# Mutating a nanobody against a bacterial nucleotidyl transferase domain

The target was a bacterial polymerase nucleotidyl transferase domain-containing protein.

Target sequence: MNRENLIAFLKAHGAEIRGYGVKSLALFGSVARDEATANSDIDLLVEFDGKVTFDCYMDLKFFLEDSLGCPVDVVSKKMLKPQIRDVIETEAIYVS

Starting nanobody, numbered sequentially along the chain: EVQLVESGGGLVQPGRSLTLSCAASGFISDKTLMGWYRQAPGKQRELVALIFREYIYYADSVKGRFTISRDNAKNSIYLQMNSLRPEDTALYYCAKNKGFGDDGDNDENNYWGQGTQVTVSS

Modelled complex:
């Protein structure tokens, strides 16, 4: 799946994604750099509205994997140390 | 539960090199946020380096001299420390983020090793 098609898909499913408690969502990693291959995971940087339960996290991950047909890695923005988060943010593409 | 075991510390002269190792008893992958911290006597613990996927951060005080790396097959991370200085003397800790939570700044969201001592002195 190319980057632009992924962005369009995520925007089209914005309401459902927000239903999992997602405040903001961004692409990062190889997909954001437009370097993804068929074997690449889709890497998503996610900010949640409040405390995230394991079930909400896994439900979002499974929804996206089922919909996209490839592995999806959901990374909580709050989980990251600010220093490494800042490094990731330099290439992140937000999908509001 | 995850256990982290640091090794490779020692007493060395300024300008020399050391390699620290951290072996994790639990699974690690490129998706695991890990890092090295250090604490000198009388000072607060400070971040030295972080690794997450292809992303790496170094503290300014060590940039260009230290290199963090990861070997997932060995469930380990490493810290290559070159051009060591007396101010690098500290107890060095490995940390593994729990991978789920709400505040990465919070040390309680990490598993911690016992530390390995590095002493740089003439």
């Amino acid at each position: 799946m190319n980057r632009e098609n992924l962005i369009a898909f995520l925007k089209a499913h914005g309401a459902e994604i927000r239903g999992y408690g997602v405040k903001s969502l961004a692409l990062f990693g190889s997909v954001a750099r437009d370097e993804a291959t068929a074997n690449s995971d889709i890497d998503l940087l996610v900010e949640f509205d409040g405390k995230v339960t394991f079930d909400c996290y896994m439900d979002l991950k499974f929804f996206l994997e089922d919909s996209l047909g490839c592995p999806v890695d959901v990374v909580s923005k709050k989980m990251l140390k600010p220093q490494i988060r800042d490094v990731i943010e330099t290439e992140a593409i937000y999908v509001s | 539960e995850v256990q982290l075991v640091e090794s490779g510390g020692g007493l060395v002269q300024p300008g020399r090199s050391l390699t620290l190792s951290c072996a994790a008893s639990g699974f690690i992958s490129d998706k695991t946020l890990m890092g090295w911290y250090r604490q000198a006597p009388g000072k607060q613990r400070e971040l030295v380096a972080l690794i997450f996927r292809e992303y790496i951060y170094y503290a300014d005080s060590v940039k260009g001299r230290f290199t963090i790396s990861r070997d997932n097959a060995k469930n380990s991370i490493y810290l290559q420390m070159n051009s060591l200085r007396p101010e690098d003397t500290a107890l060095y800790y490995c940390a593994k983020n729990k991978g789920f939570g709400d505040d990465g700044d919070n040390d309680e969201n990490n598993y911690w090793g016992q530390g390995t001592q590095v002493t740089v002195s003439s």

Nothing was measured at the bench: every structure and every effect on binding was predicted by a model.

## R53K

Here R53K raised predicted binding. In the binder's CDR2 loop, the arginine had formed salt bridges with target D43 and D73, both on strands. Lysine kept those bridges and also packed against target F28 and D43, suggesting that a slimmer positive side chain fitted this acidic site better. Elsewhere, binder E54 gained packing against target R33, while binder D105 lost its salt bridge to target K81. This variant became the parent, the design on which the next mutations were made and judged.

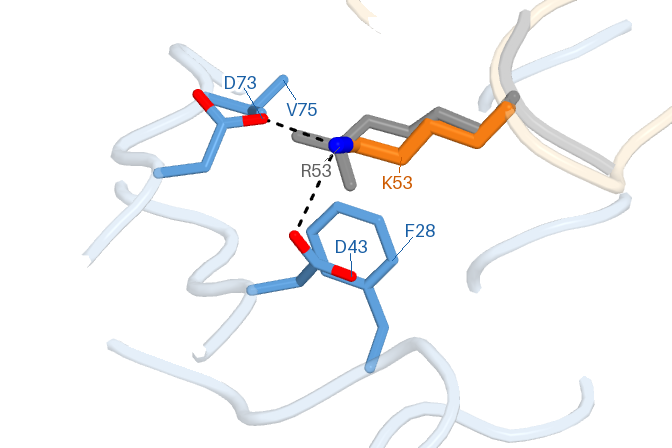
R53K beside target F28, D43, D73 and V75, with the old side chain in gray, the new one in orange and target residues in blue. Dashes in these pictures mark polar contacts in a single prediction; a bond that most other predictions lack is treated as absent in the text.

## Y55T and G99M

With Y55T and G99M in place, the binder was predicted to underperform the parent. The CDR2 tyrosine had lain against target F28, I84, V87, I88 and E91, hydrogen-bonding to R33, E91 and the backbone of G29. Threonine reached only I84, V87 and I88 and made none of those bonds. Position 99 in CDR3 merely grazed target M79 as either glycine or methionine, so the missing tyrosine was the likelier cause. Neither mutation was kept.

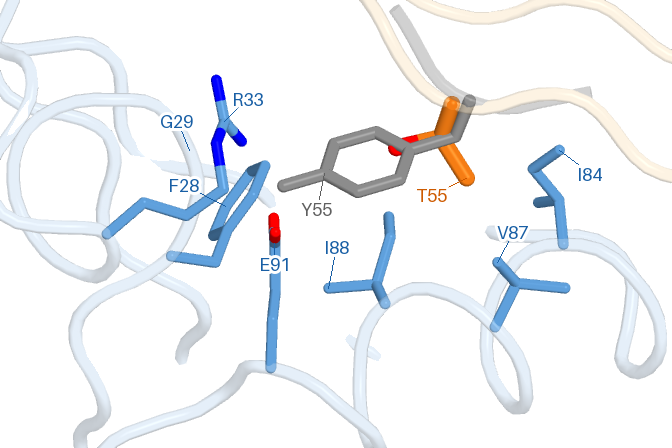
Y55T with target F28, G29, R33, I84, V87, I88 and E91.

## G104A

G104A was a probable impairment to modelled binding. This CDR3 glycine had used its backbone to hydrogen-bond with target K81 and the backbone of K78. Alanine lost both bonds and only brushed K78. Glycine can adopt backbone angles that other residues find costly, so even one added methyl group may have disturbed the loop's fit. The parent retained G104.

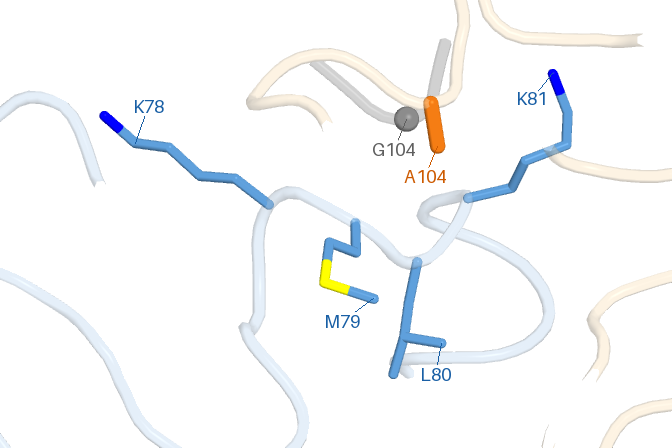
G104A alongside target K78, M79, L80 and K81.

## T32D and D102A

The variant carrying T32D and D102A was predicted to bind more strongly. Position 32 in CDR1 had no lasting contact with the target before or after. In CDR3, D102 had rested against target K51, whereas alanine lightly touched K78 and M79. Binder F52 gained packing with target M79, and binder Y37 lost a hydrogen bond to target K81. These shifts did not clearly explain the gain or show which mutation produced it. Both were carried into the new parent.

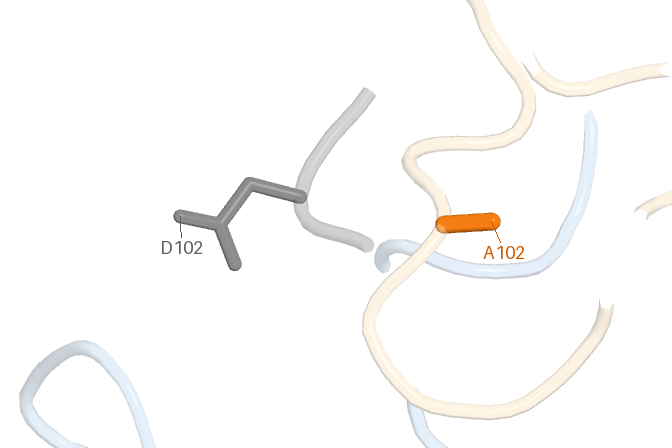
D102A, with the old binder laid onto the new pose and no target residue near enough to be drawn.

## I56L and N97L

Our model estimated that I56L and N97L left binding about the same. In CDR2, either side chain at position 56 only skimmed target I84 and V87. In CDR3, leucine at 97 packed against target M79, which asparagine had scarcely reached. Binder L33 also gained contact with target K81, but binder F52 lost its contact with M79, so the changes may have offset one another. The parent stayed as it was.

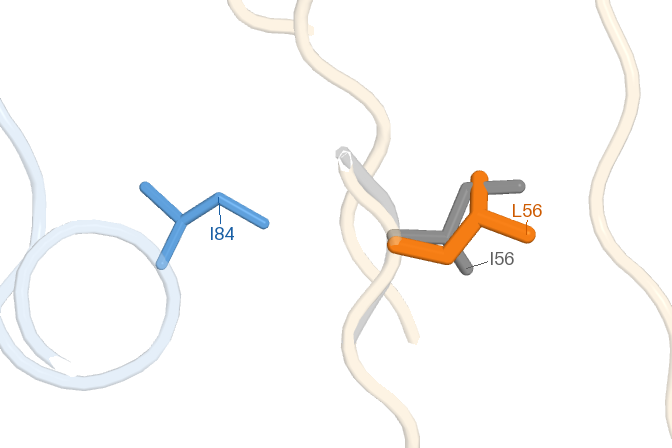
I56L near target I84.

## D105E

Here D105E kept predicted binding steady. The mutation lengthened an acidic CDR3 side chain by one carbon, and both versions leaned on target P82. Nearby, binder D103 gained packing with target K78, and binder G104 added a backbone hydrogen bond to target M79. Those extra contacts brought no clear advantage, and the mutation was not carried forward.

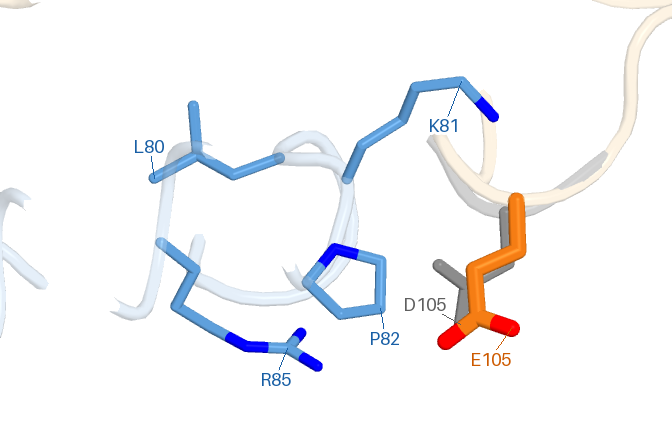
D105E with target L80, K81, P82 and R85.

## F52L and F100V

With F52L and F100V in place, the binder fell behind the parent in predicted binding. F52 in CDR2 had covered a hydrophobic patch of target F28, V75, M79, L80 and I88, where leucine made only glancing contacts. F100 in CDR3 had spanned target V52, T53, F54 and Y57, of which valine retained only Y57. Both replacements were still hydrophobic, which suggested that the size and shape of at least one ring mattered. Both phenylalanines were kept.

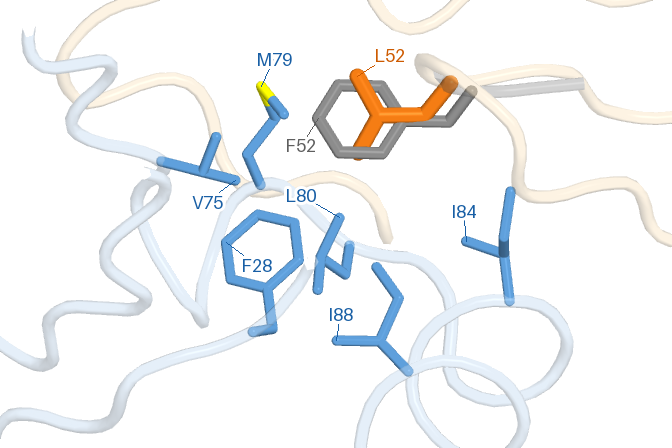
F52L among target F28, V75, M79, L80, I84 and I88.

## L33E and I56V

L33E with I56V was a probable improvement in modelled binding. Leucine in CDR1 had packed against target M79. Glutamate instead lay along target L80 and K81 and hydrogen-bonded to the K81 backbone, something a leucine side chain cannot do. Binder N97 gained a hydrogen bond to the backbone of target M79, and binder D103 gained packing with target K78. Binder F52 traded target M79 for I84, while binder Y55 and D105 lost packing with target I84 and P82, respectively.

Position 56 still only skimmed target I84 and V87. The new hydrogen bonds were therefore the more plausible source of the gain, although the two mutations were not separated. Both entered the new parent.

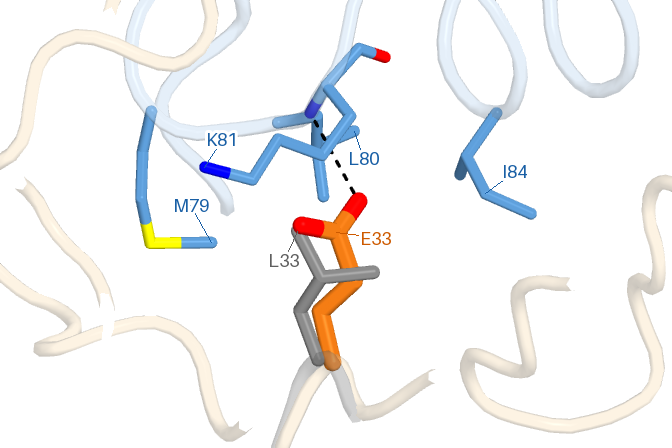
L33E beside target M79, L80, K81 and I84.

## K53I and Y55K

Our model estimated that K53I and Y55K diminished binding. Isoleucine at 53 still met target F28 but could not form the salt bridges to D43 and D73, which binder K31 took over. Lysine at 55 paired with target E91 and kept contact with V87, yet it gave up F28, I88 and the G29 backbone bond, and brought a positive charge close to target R33. The new salt bridges apparently could not repay these losses in CDR2. The parent was unchanged.

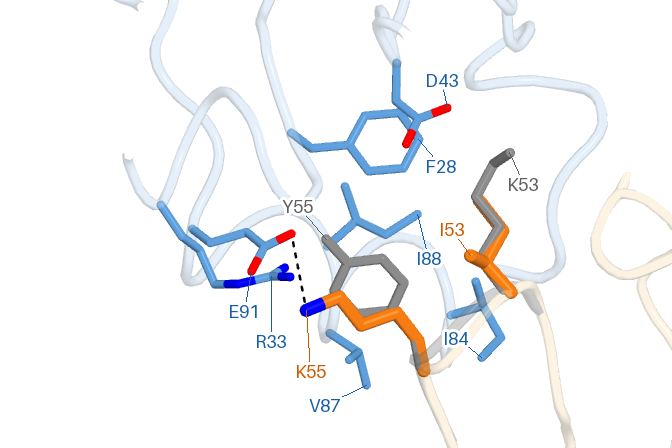
Y55K and K53I with target F28, R33, D43, I84, V87, I88 and E91.

## E33L and N110W

Here E33L and N110W lowered predicted binding sharply. Leucine at 33 packed against target M79, L80 and I84 but lost the bond to the K81 backbone, and the bond from binder N97 to the M79 backbone went too. In CDR3, tryptophan replaced the hydrogen bond from N110 to target K81 with packing. A salt bridge formed between binder D105 and target K81, while one between binder D103 and target K78 broke. Hydrophobic contact seemed a poor substitute for hydrogen bonds along this stretch, and both mutations were dropped.

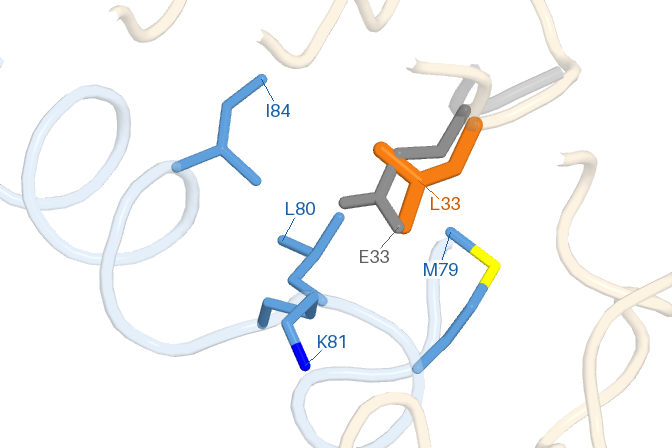
E33L beside target M79, L80, K81 and I84.

## Y57A and D107E

With Y57A and D107E in place, the binder roughly matched the parent's predicted binding. Binder Y57 in CDR2 had rested on target Q83, and alanine still did so, now joined by binder L50. In CDR3, D107 had only grazed target K81, and glutamate made no lasting contact. The ring at binder position 57 thus appeared dispensable despite lying at the interface. Neither mutation was adopted.

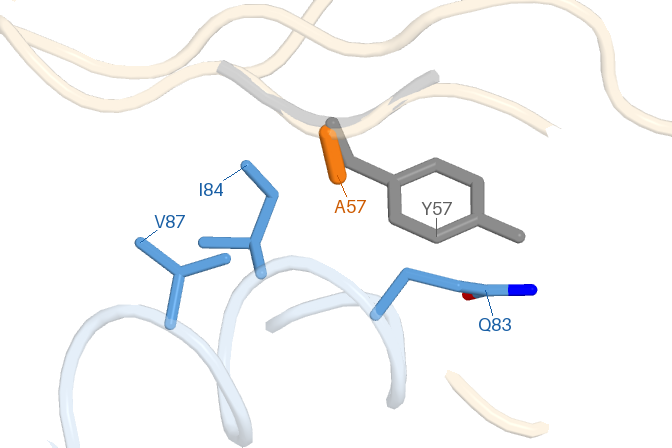
Y57A near target Q83, I84 and V87.

## E33H and Y55T

E33H with Y55T was a probable impairment, and a large one in the model. Histidine preserved the packing against target L80 and K81 and the K81 backbone bond, and added I84. Threonine at 55 touched only target I84 and V87, losing F28, I88 and the bonds to G29 and E91. Binder F52 also lost target F28, and binder N97 lost its bond to target M79, though binder D107 gained a salt bridge to K81. The tyrosine's removal probably accounted for much of the drop, but histidine may have contributed. The parent was retained.

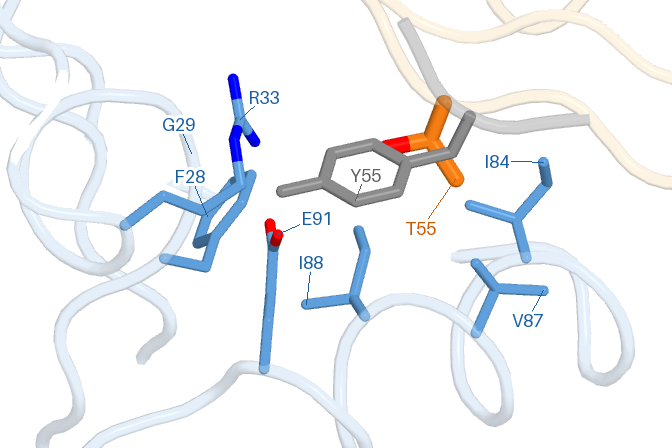
Y55T among target F28, G29, R33, I84, V87, I88 and E91.

## Y57P

The Y57P variant was expected to bind about as strongly as the parent. Proline kept the contact with target Q83 and added I84 and V87 on the same helix. Binder E33 and L50 also gained packing with target I84 and Q83, respectively. Because proline restricts the backbone and lacks an amide hydrogen, its tolerance as a lone mutation was good evidence that this CDR2 position was permissive. It was not carried forward.

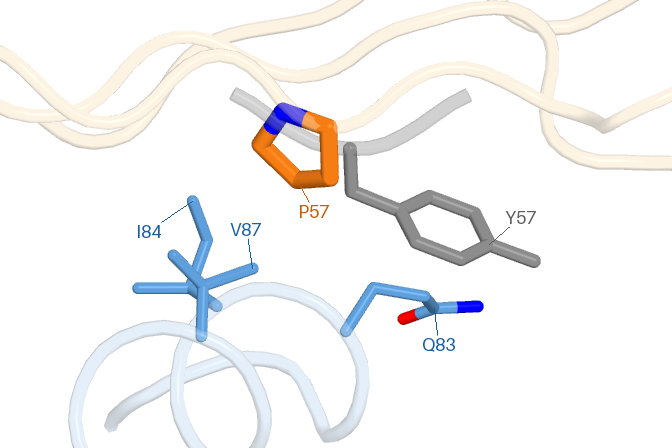
Y57P with target Q83, I84 and V87.

## E33L and D105G

Our model estimated that E33L and D105G weakened binding. Leucine kept only the contact with target L80, and glycine in CDR3 removed the salt bridge that D105 made to target R85 in this parent. Binder N97, D103 and N110 lost their polar links to target M79, K78 and K81, respectively, while binder Y37, F52 and Y55 gained some packing. As in the earlier E33L variant, the bonds from positions 33 and 97 to the target backbone vanished together, suggesting that glutamate supported a small network. Neither mutation was kept.

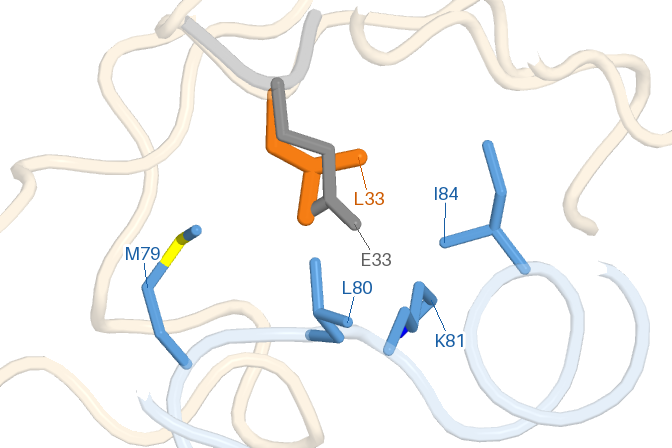
E33L with target M79, L80, K81 and I84.

## D107E

Here D107E alone left predicted binding essentially unchanged. The aspartate had only brushed target K81, and the longer glutamate found no steady partner. With its charge preserved and little contact to lose, this CDR3 position seemed peripheral to the interface. The parent kept D107.

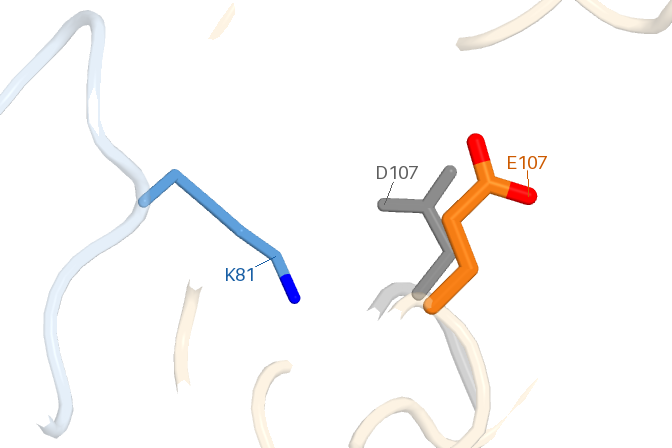
D107E and target K81.

## E33D and Y55L

With E33D and Y55L in place, the binder was predicted to fall far short of the parent. The shorter aspartate formed a salt bridge with target K81 but no longer bonded to its backbone or packed against L80. Leucine at 55 held target V87 and I88 but lost F28 and the hydrogen bonds to G29 and E91. Binder K53 also lost packing with target F28 and D43. Preserving charge at one position and hydrophobicity at the other was apparently not enough, and both mutations were discarded.

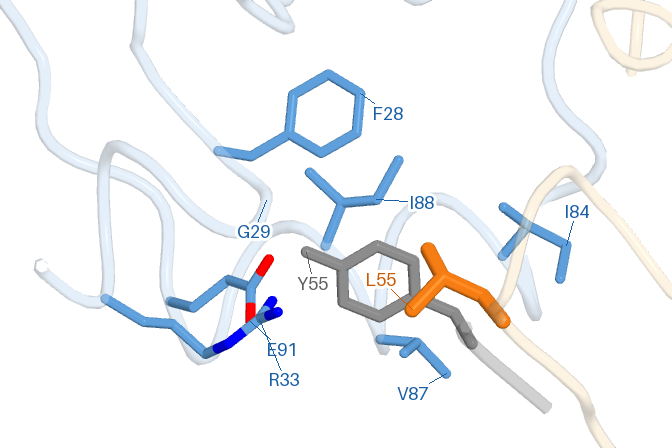
Y55L with target F28, G29, R33, I84, V87, I88 and E91.

## F52T and Y57T

F52T with Y57T was a probable severe impairment to computed binding. In this parent, F52 had packed against target F28, V75, L80, I84 and I88, whereas the small, polar threonine scarcely reached I84. Binder D103 also lost its hold on target K78. Threonine at 57 kept target Q83 and added I84. Since that position had tolerated alanine and proline, uncovering the hydrophobic patch beneath F52 was the likely cause. The parent stayed in place.

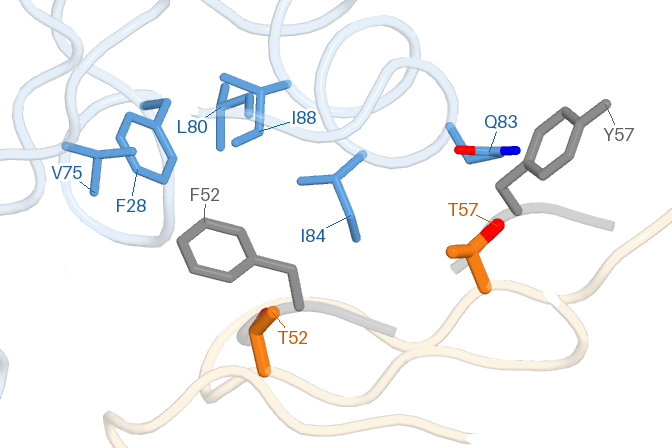
F52T and Y57T with target F28, V75, L80, Q83, I84 and I88.

## Y55W and A102D

The variant carrying Y55W and A102D was predicted to bind much less strongly. Tryptophan packed broadly against target F28, G29, I84, V87, I88 and E91 and still hydrogen-bonded to E91, but the G29 backbone bond was gone. Aspartate at 102 returned to target K51, and binder F100 lost contact with target V52 and T53. Either the missing tyrosine hydroxyl or a shift in CDR3 could have been responsible, particularly as A102D undid part of an earlier favorable pair. Neither was kept.

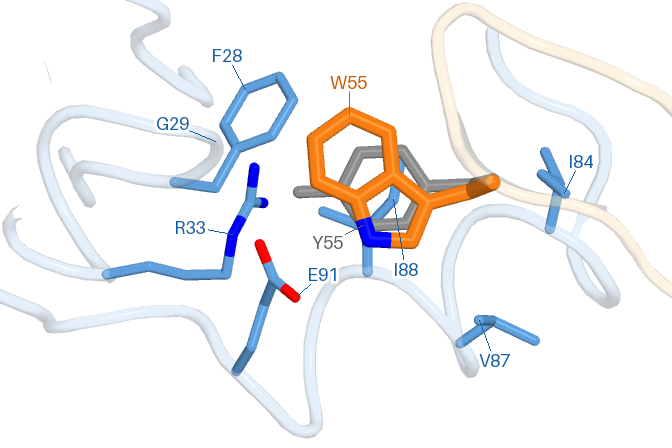
Y55W among target F28, G29, R33, I84, V87, I88 and E91.

## K31S and Y57T

Our model estimated that K31S and Y57T did not appreciably change binding. In CDR1, K31 had packed against target D73 while sitting near the like charge of target K61. Serine removed that pairing of positive charges and hydrogen-bonded to D73, apparently an even trade. Threonine at 57 again met target Q83 and I84, and its tolerance here further implicated F52T in the earlier loss. The parent was retained.

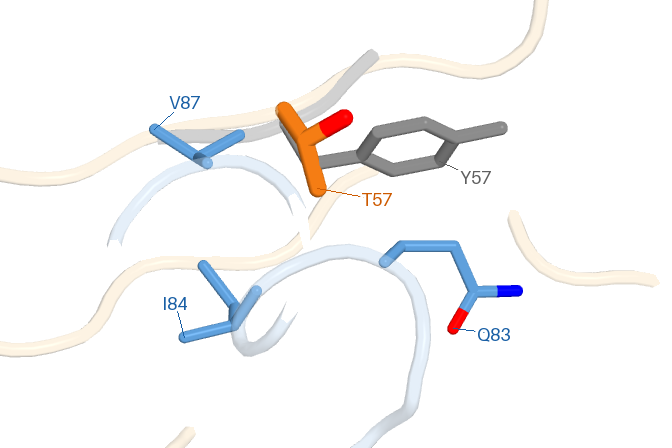
Y57T near target Q83, I84 and V87.

## The final design

The best design was the parent established by L33E and I56V, which also carried R53K, T32D and D102A. It was predicted to bind far better than the start, and its interface was modelled with confidence.

Final sequence: EVQLVESGGGLVQPGRSLTLSCAASGFISDKDEMGWYRQAPGKQRELVALIFKEYVYYADSVKGRFTISRDNAKNSIYLQMNSLRPEDTALYYCAKNKGFGADGDNDENNYWGQGTQVTVSS

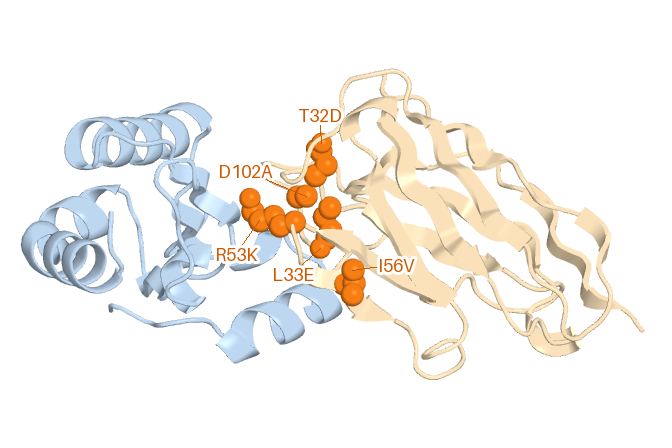
The whole final complex, with the target in pale blue, the binder in pale orange and side chains that differ from the start as orange spheres.

## What this target wants from a binder

The predictions favored two aromatic residues in CDR2 over the target's hydrophobic surface. Phenylalanine at 52 covered target F28, V75, L80, I84 and I88. Tyrosine at 55 combined packing against F28, V87 and I88 with hydrogen bonds to E91 and the G29 backbone. Every variant replacing either ring fared worse, although each carried a second mutation, and no substitute at 55 preserved the G29 bond. Between the rings, lysine at 53 was preferred to arginine for pairing with target D43 and D73.

Along target K78 to K81, the predictions favored hydrogen bonds to the backbone, supplied by glutamate at 33, asparagine at 97 and glycine at 104, with binder N110 also bonding to K81. Phenylalanine at 100 covered a separate patch around target F54 and was worth retaining, though its contribution was never isolated. Binder D32 and A102 were favored as a pair, for reasons the contacts left unclear.

Binder positions 31, 56, 57 and 107 appeared to offer room for variation, and 105 accepted either acidic residue. The predictions argued against shrinking the rings at 52 and 100, replacing the tyrosine at 55, adding a side chain at 104, or exchanging the glutamate at 33 and its backbone bond for hydrophobic contact.